# Side-chain recognition between a nanobody and an ABM domain-containing protein

The target is an ABM domain-containing protein: MSVMVIACYRPKPGKDAELLALMKTHLPTLRAEGLVGEGPALCGRAGDGTFVEVFAWKSQEAIDAAHENPAVQEMWGAYAEVCDYVTIGDLAEAKQMFSPFTPVDLS

The starting nanobody, numbered sequentially rather than by an antibody scheme: EVQLVESGGGLVQPGGSLRLSCAASGFTFSHYFMSWVRQAPGKGLEWIGRIASRGTTKYNPSLKSLVTISRDNSKNTLYLQMNSLRAEDTATYYCARIAFSGPGYSPSLDIWGQGTTVTVSS

Predicted structure:
Amino acid sequence: MSVMVIACYRPKPGKDAELLALMKTHLPTLRAEGLVGEGPALCGRAGDGTFVEVFAWKSQEAIDAAHENPAVQEMWGAYAEVCDYVTIGDLAEAKQMFSPFTPVDLS
Amino acid sequence: EVQLVESGGGLVQPGGSLRLSCAASGFTFSHYFMSWVRQAPGKGLEWIGRIASRGTTKYNPSLKSLVTISRDNSKNTLYLQMNSLRAEDTATYYCARIAFSGPGYSPSLDIWGQGTTVTVSS
């Protein structure tokens, strides 16, 4: 059963462009490793500069397999140098009726 | 069984050099980032550095000029080269496997070796 996630990445100071470049490769890498389906990610930006990515894993088993996948581990290692993960609940927009984010084009 | 086994420790004179090895087994070594950490007697853990699965390194800034981390994925072996050793480098040296739980997560050290002791003494 697929698992939909909302992932939030707060860029470190001065790393916005570097993080965006990594995000453009995120789903393509996961798809190439057989971990996500064909559906696109939606990406938005919060007022505090945090990026929001919504996408679906193929399954919980795919999420677990990512931890042993070298392409994914190297990619997530690169993220760790340019951003911090935060939860959707940390964003002011999550407290509003519609949770509005500015769209970001990852294509 | 997942194992990391350090070797190459021992007694060395100040100013000397030493190369430590870490043999990995029970997992696909080439998939993982790896780290070296040390602990001087009676002190806390000190991070030395890490090496990515494909060889890119990052070091503790205070140790950067003194150490070099390398790996040989065909031999499942991690290395630590130490030069210009001083008495304060006396410690137990550990290798550890790094795991990332997702983008932007702080890395964790999920598997550790038992350590090898380096003593720097005249």

All structures and changes in binding described here are computed predictions, and none has been measured.

## 1. Candidate P103T

The substitution P103T, in the binder's CDR3, is predicted to bind worse than the starting design, which serves as the first reference. Threonine frees a backbone that proline constrains and adds a hydroxyl group. Neither version can be placed reliably on the target, however, so there are no contacts to explain the difference. Pro103 stays.

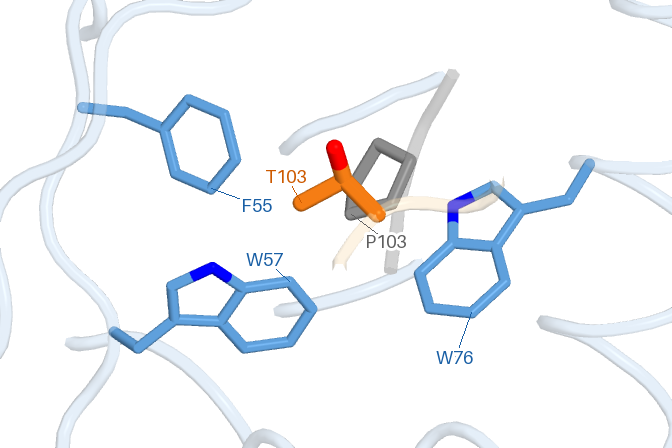
P103T with the two binders superimposed, showing the old side chain in gray, the new one in orange, and target residues Phe55, Trp57 and Trp76 in blue. Dashes in these pictures mark polar contacts in a single prediction; the description keeps to bonds found in a majority of the models.

## 2. Candidate A99R

With A99R, also in CDR3, predicted binding is improved. The alanine version has no dependable binding geometry, whereas this candidate settles against a helical part of the target. Arg99 forms a salt bridge with the target's Glu68, lies against the adjacent His67 and donates a hydrogen bond to that histidine's backbone.

Arginine offers reach and a positive charge that a methyl group lacks, and these probably give the loop an anchor. The candidate becomes the reference.

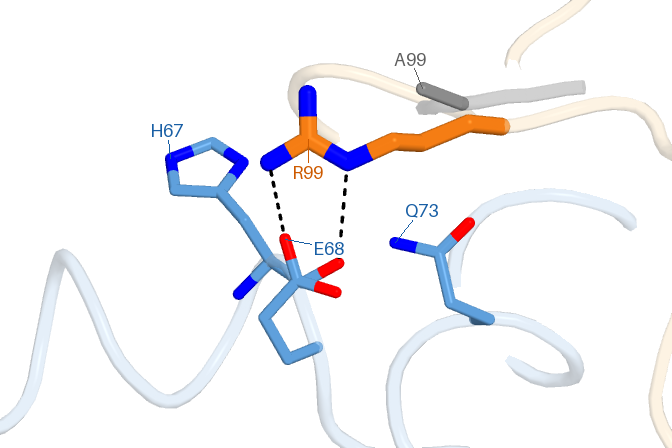
A99R beside target residues His67, Glu68 and Gln73.

## 3. Candidate F100E

F100E, at the next CDR3 position, is computed to be highly unfavorable. In the reference, the Phe100 ring rests on the target's Trp76, Gly77 and Ala80, while its backbone makes a hydrogen bond to the target's Gln73. With glutamate, the complex is no longer well defined.

Glycine and alanine leave a low, nonpolar patch on a helix, well suited to a ring. A carboxylate there would presumably give up water without finding a charged partner. Phe100 is kept.

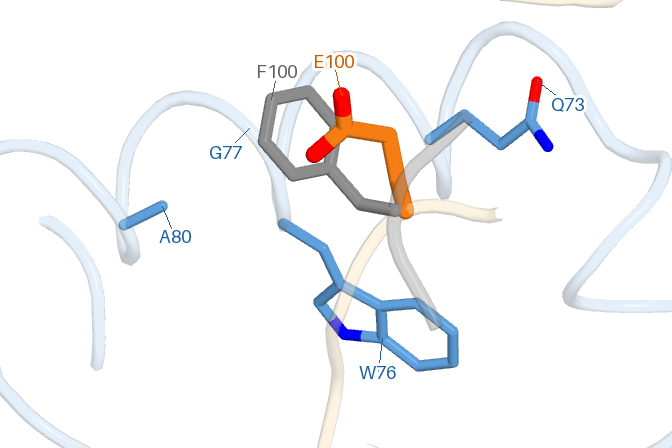
F100E with Gln73, Trp76, Gly77 and Ala80 of the target.

## 4. Candidate S101F

The CDR3 substitution S101F gives lower predicted affinity. Ser101 only grazes the target's His67 and Trp76, two residues against which an aromatic ring could in principle stack. Yet with phenylalanine the binder's placement becomes uncertain. A light contact need not mean spare room, and the loop may require a small residue here. The reference is unchanged.

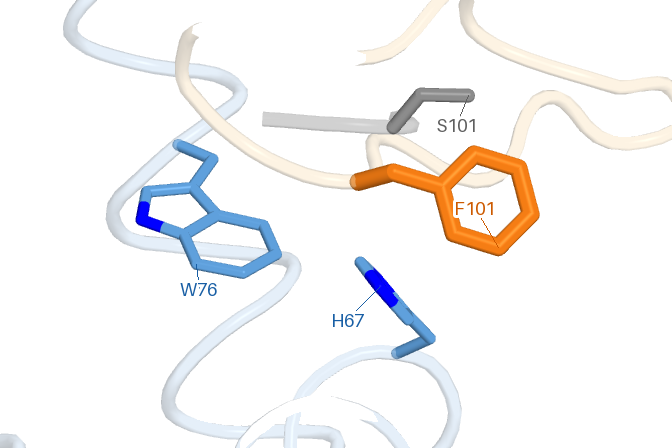
S101F near the target's His67 and Trp76.

## 5. Candidate F100I

The F100I candidate is predicted to bind much worse and is set aside. Isoleucine preserves the hydrophobic character of the position, but the arrangement in which Phe100 covers the target's Trp76, Gly77 and Ala80 gives way to no reliable alternative. A shorter side chain that branches next to the backbone is probably a poor substitute for a broad, flat ring.

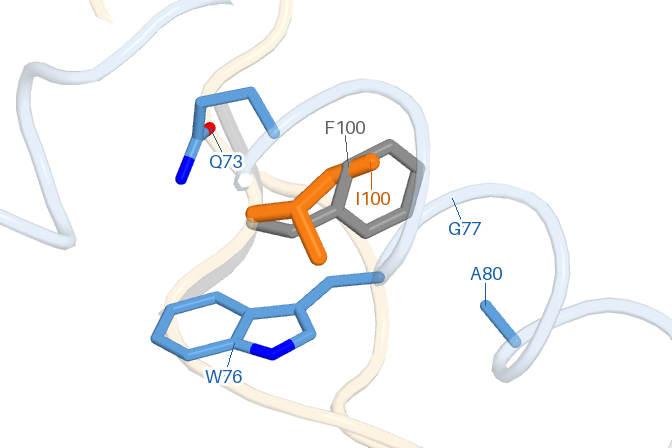
F100I and target residues Gln73, Trp76, Gly77 and Ala80.

## 6. Candidate F100L

For F100L, predicted binding is greatly reduced. Leucine branches farther from the backbone than isoleucine, but it too leaves the binder without a settled position, where phenylalanine fits against the target helix around Gly77. With a charged residue and both aliphatic ones faring so poorly, the likely requirement is the size and shape of the aromatic ring. Phe100 remains.

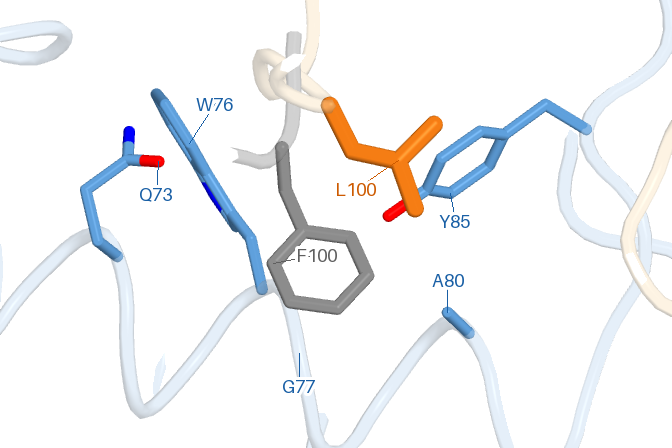
F100L shown with the target's Gln73, Trp76, Gly77, Ala80 and Tyr85.

## 7. Candidate G104L

G104L, farther along CDR3, leads to much lower predicted affinity. Gly104 makes a backbone-to-backbone hydrogen bond with Tyr85, on a strand of the target, and the leucine candidate cannot be positioned with confidence. Glycine permits close approach and backbone angles that other residues resist, so leucine may either crowd the target or distort the loop. The glycine is retained.

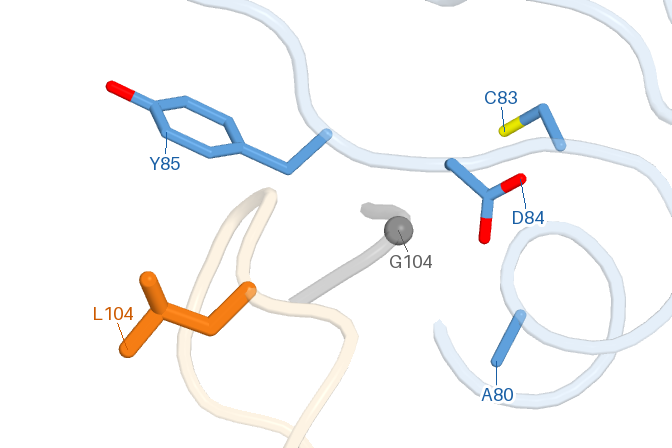
G104L superimposed on the reference complex, with target residues Ala80, Cys83, Asp84 and Tyr85.

## 8. Candidate H31R

In CDR1, H31R is computed to be favorable. His31 lies against the target's Pro70, Ala71 and Glu74, with hydrogen bonds to the Pro70 backbone and to Glu74. Arg31 covers the same helical residues and forms a salt bridge with Glu74. Elsewhere, the binder's Ser53 gains a hydrogen bond to that glutamate, while its Arg99 loses the one to the target's His67 backbone.

Histidine is mostly neutral at physiological pH, so a full positive charge beside the carboxylate is a plausible source of the gain. H31R joins A99R in the reference.

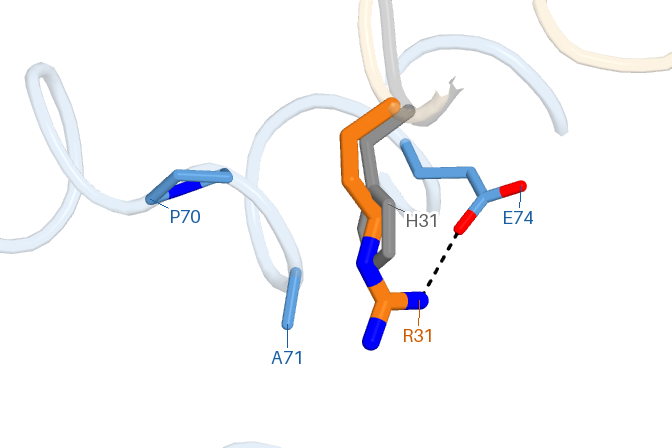
H31R against Pro70, Ala71 and Glu74 of the target.

## 9. Candidate S30R

S30R, next door in CDR1, leaves predicted binding essentially unchanged. Serine and arginine alike make only glancing contact with the target's Glu74. A hydrogen bond appears between the binder's Thr56 and the target's Glu81, with no evident net benefit. Extra positive charge seems to be of little use unless it is positioned to pair with an acid. The substitution is not carried forward.

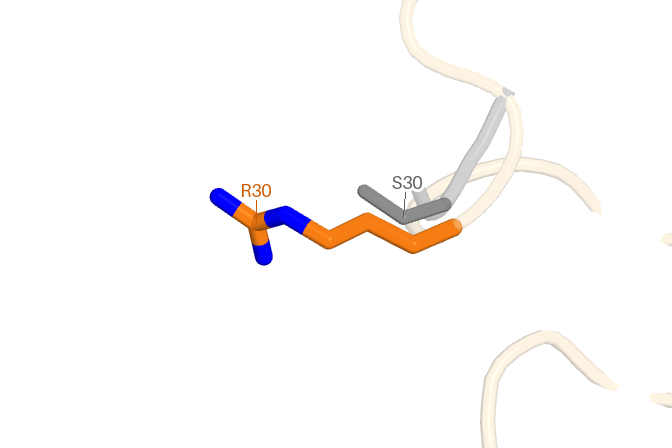
S30R, with no target residue near enough to be drawn.

## 10. Candidate P103Y

With P103Y in CDR3, the binder is predicted to bind better. Pro103 sits against the target's Tyr9, Trp76 and Tyr79. Tyr103 occupies a different patch, contacting the target's Ile63 and His67 and hydrogen-bonding to its Gln60. The neighboring binder residues change partners too: the Gly102 backbone gains a hydrogen bond to His67, while Gly104 and Tyr105 let go of the target's Tyr85.

The loop thus trades contacts on a strand for contacts on a helix. Tyrosine's combination of ring and hydroxyl appears to suit this partly nonpolar, partly polar surface. The reference now carries H31R, A99R and P103Y.

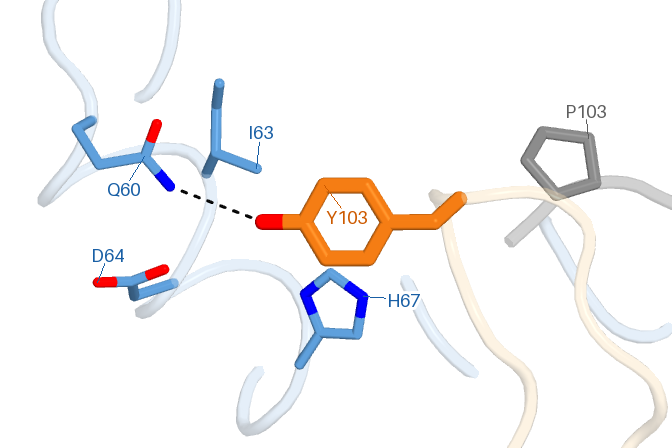
P103Y with the two binders superimposed, beside target residues Gln60, Ile63, Asp64 and His67.

## 11. Candidate S101H

S101H reduces predicted binding. Like serine, histidine only brushes the target's His67 and Trp76, and the differences lie elsewhere in CDR3. The binder's Tyr103 leaves the target's Gln60 and Ile63 for its Trp57 and Trp76. Binder residue Gly102 loses its hydrogen bond to His67, although Arg99 regains one to that residue's backbone.

The larger side chain appears to push its neighbors into a less favorable arrangement. Ser101 is kept.

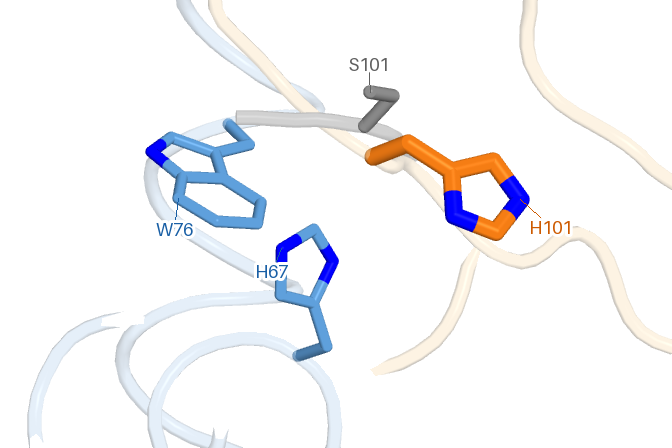
S101H alongside target residues His67 and Trp76.

## 12. Candidate R31H

R31H restores the original CDR1 residue, and predicted affinity is lower. His31 still touches the target's Pro70 and Ala71 and makes hydrogen bonds to their backbones, but the packing and salt bridge with the target's Glu74 are gone. The new hydrogen bonds apparently do not repay that loss, in agreement with the earlier comparison of these two residues. Arg31 stays.

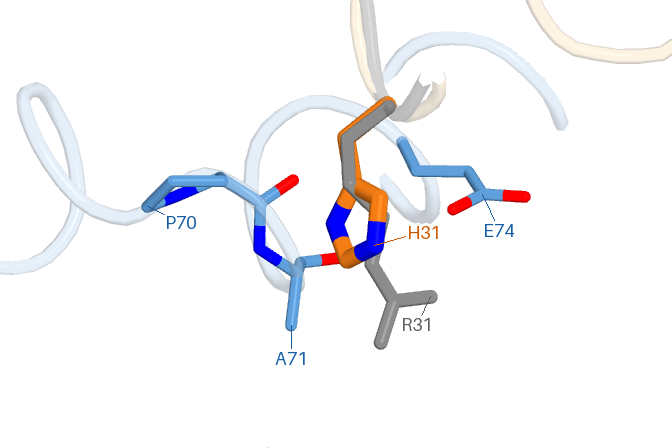
R31H with the target's Pro70, Ala71 and Glu74.

## 13. Candidate Y32L

The CDR1 substitution Y32L is computed to be strongly unfavorable. Tyr32 spans the target's Pro70 and Gln73, whereas leucine reaches only Gln73. The hydrogen bond from the binder's Tyr103 to the target's Gln60 also disappears.

Aromatic rings pack well against proline, and losing that fit may loosen the seating of the binder as far away as CDR3. The reference keeps Tyr32.

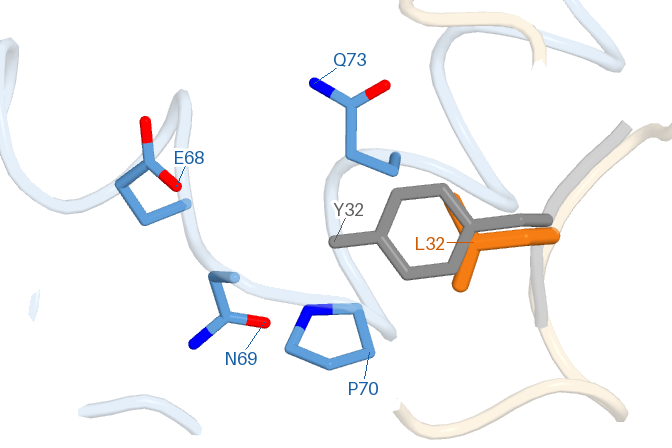
Y32L near Glu68, Asn69, Pro70 and Gln73 of the target.

## 14. Candidate S53R

With S53R in CDR2, the candidate is predicted to bind far worse. Ser53 sits against the target's Glu74 and hydrogen-bonds to it, while the arginine version has no trustworthy binding geometry. Although the new charge complements glutamate, the binder's Arg31 and Arg54 already pair with Glu74. Another long, positive side chain probably brings crowding and repulsion to a space that suits serine. Ser53 is retained.

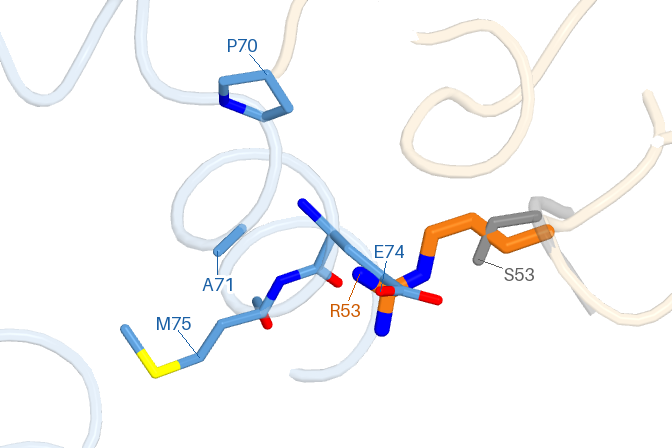
S53R superimposed on the reference complex, with target residues Pro70, Ala71, Glu74 and Met75.

## 15. Candidate R31E

R31E reverses a charge in CDR1, and predicted binding is sharply reduced. Glu31 maintains contact with the target's Pro70 and Glu74 and makes a hydrogen bond to its Ala71 backbone, but the salt bridge is replaced by two carboxylates close together. The order at this position, arginine above histidine above glutamate, points to charge as the deciding property. Arg31 remains in the reference.

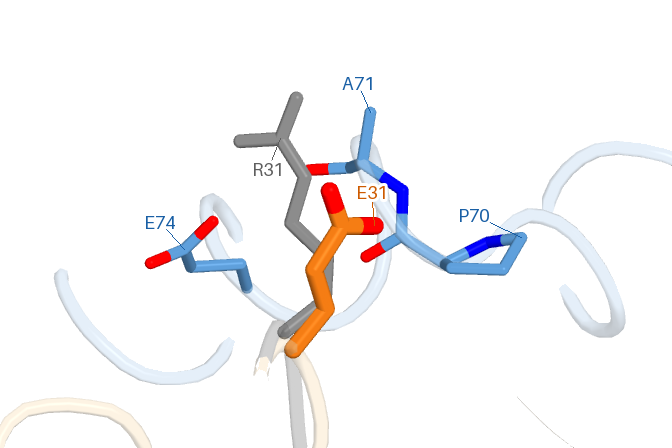
R31E beside target residues Pro70, Ala71 and Glu74.

## 16. Candidate R99S

After R99S in CDR3, predicted affinity is much lower. Arg99 lies along the target's His67 and pairs with its Glu68, while serine makes no persistent contact with the target. Like the original alanine, serine is short and uncharged. The long, basic side chain therefore seems necessary even with Arg31 and Tyr103 in place, and it is kept.

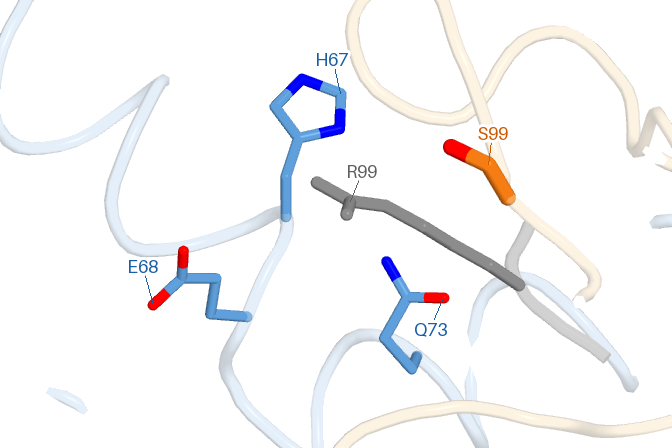
R99S with His67, Glu68 and Gln73 of the target.

## 17. Candidate S30Y

S30Y is computed to be roughly neutral. The marginal contact of Ser30 with the target's Glu74 lapses, and the tyrosine finds no lasting partner, which suggests that this CDR1 position lies at the rim of the interface.

The binder's Ser53 also loses its packing and hydrogen bond with Glu74, at little apparent cost. This hints that S53R suffers more from what arginine adds than from the loss of serine's bond. The reference stands.

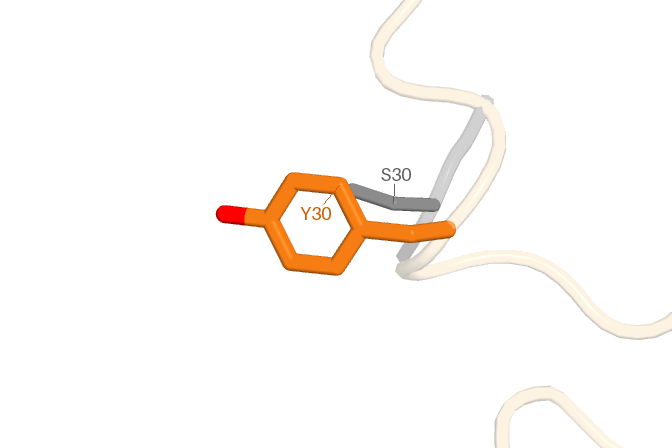
S30Y, with no target residue within drawing range.

## 18. Candidate S101I

The CDR3 candidate S101I is predicted to bind worse and is not adopted. Isoleucine, like serine, scarcely meets the target's His67 and Trp76. The binder's Gly102 loses its hydrogen bond to His67, and its Tyr103 moves from the target's Gln60 and Ile63 to the target's Tyr9 and His26, hydrogen-bonding to the latter.

Phenylalanine, histidine and isoleucine differ in chemistry, but all are larger than serine. Their shared penalty suggests that bulk here disturbs the shape of the loop.

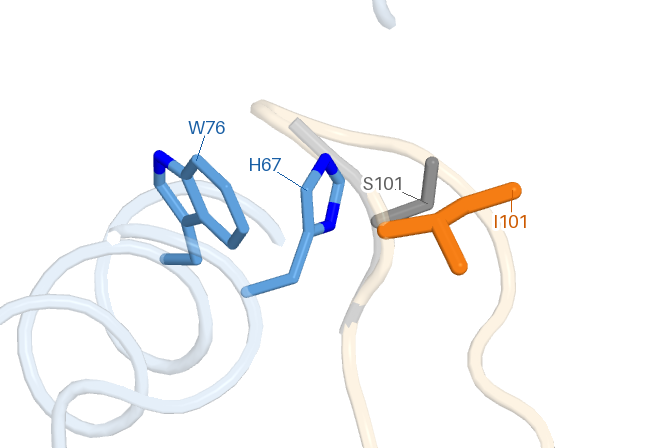
S101I next to the target's His67 and Trp76.

## The resulting design and what the target favors

The best design overall is candidate 10, which carries H31R, A99R and P103Y. It is predicted to bind far better than the starting nanobody, and its interface is modelled with confidence.

Its sequence is: EVQLVESGGGLVQPGGSLRLSCAASGFTFSRYFMSWVRQAPGKGLEWIGRIASRGTTKYNPSLKSLVTISRDNSKNTLYLQMNSLRAEDTATYYCARIRFSGYGYSPSLDIWGQGTTVTVSS

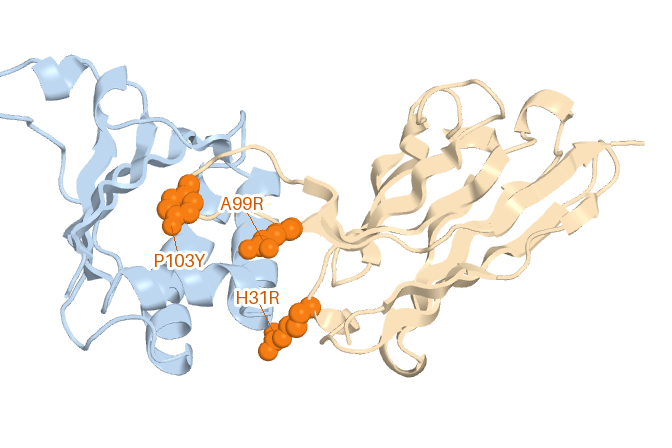
The whole final complex, with the target in pale blue, the binder in pale orange, and the side chains introduced by H31R, A99R and P103Y as orange spheres.

The predictions favor a binder that meets the glutamates of this largely helical surface with well-placed arginines. Binder residue Arg99 pairs with the target's Glu68, and Arg31 with its Glu74. The modelled interface also has salt bridges from the binder's Arg54 and Arg50 to the target's Glu74 and Glu81, respectively, although no substitution tests them.

Aromatic side chains are favored for packing. The binder does best with phenylalanine at 100 over the target's Trp76, Gly77 and Ala80, tyrosine at 32 against its Pro70 and Gln73, and tyrosine at 103 reaching its Gln60, Ile63 and His67. Small residues are preferred at binder positions 53 and 101, both serine, and at Gly104, though that position is tested only while Pro103 is present. Position 30 accepts arginine or tyrosine without predicted gain.

The predictions argue against acidic residues at binder positions 31 and 100, aliphatic replacements for the rings at 32 and 100, a short side chain at 99, and added bulk at 53, 101 or 104.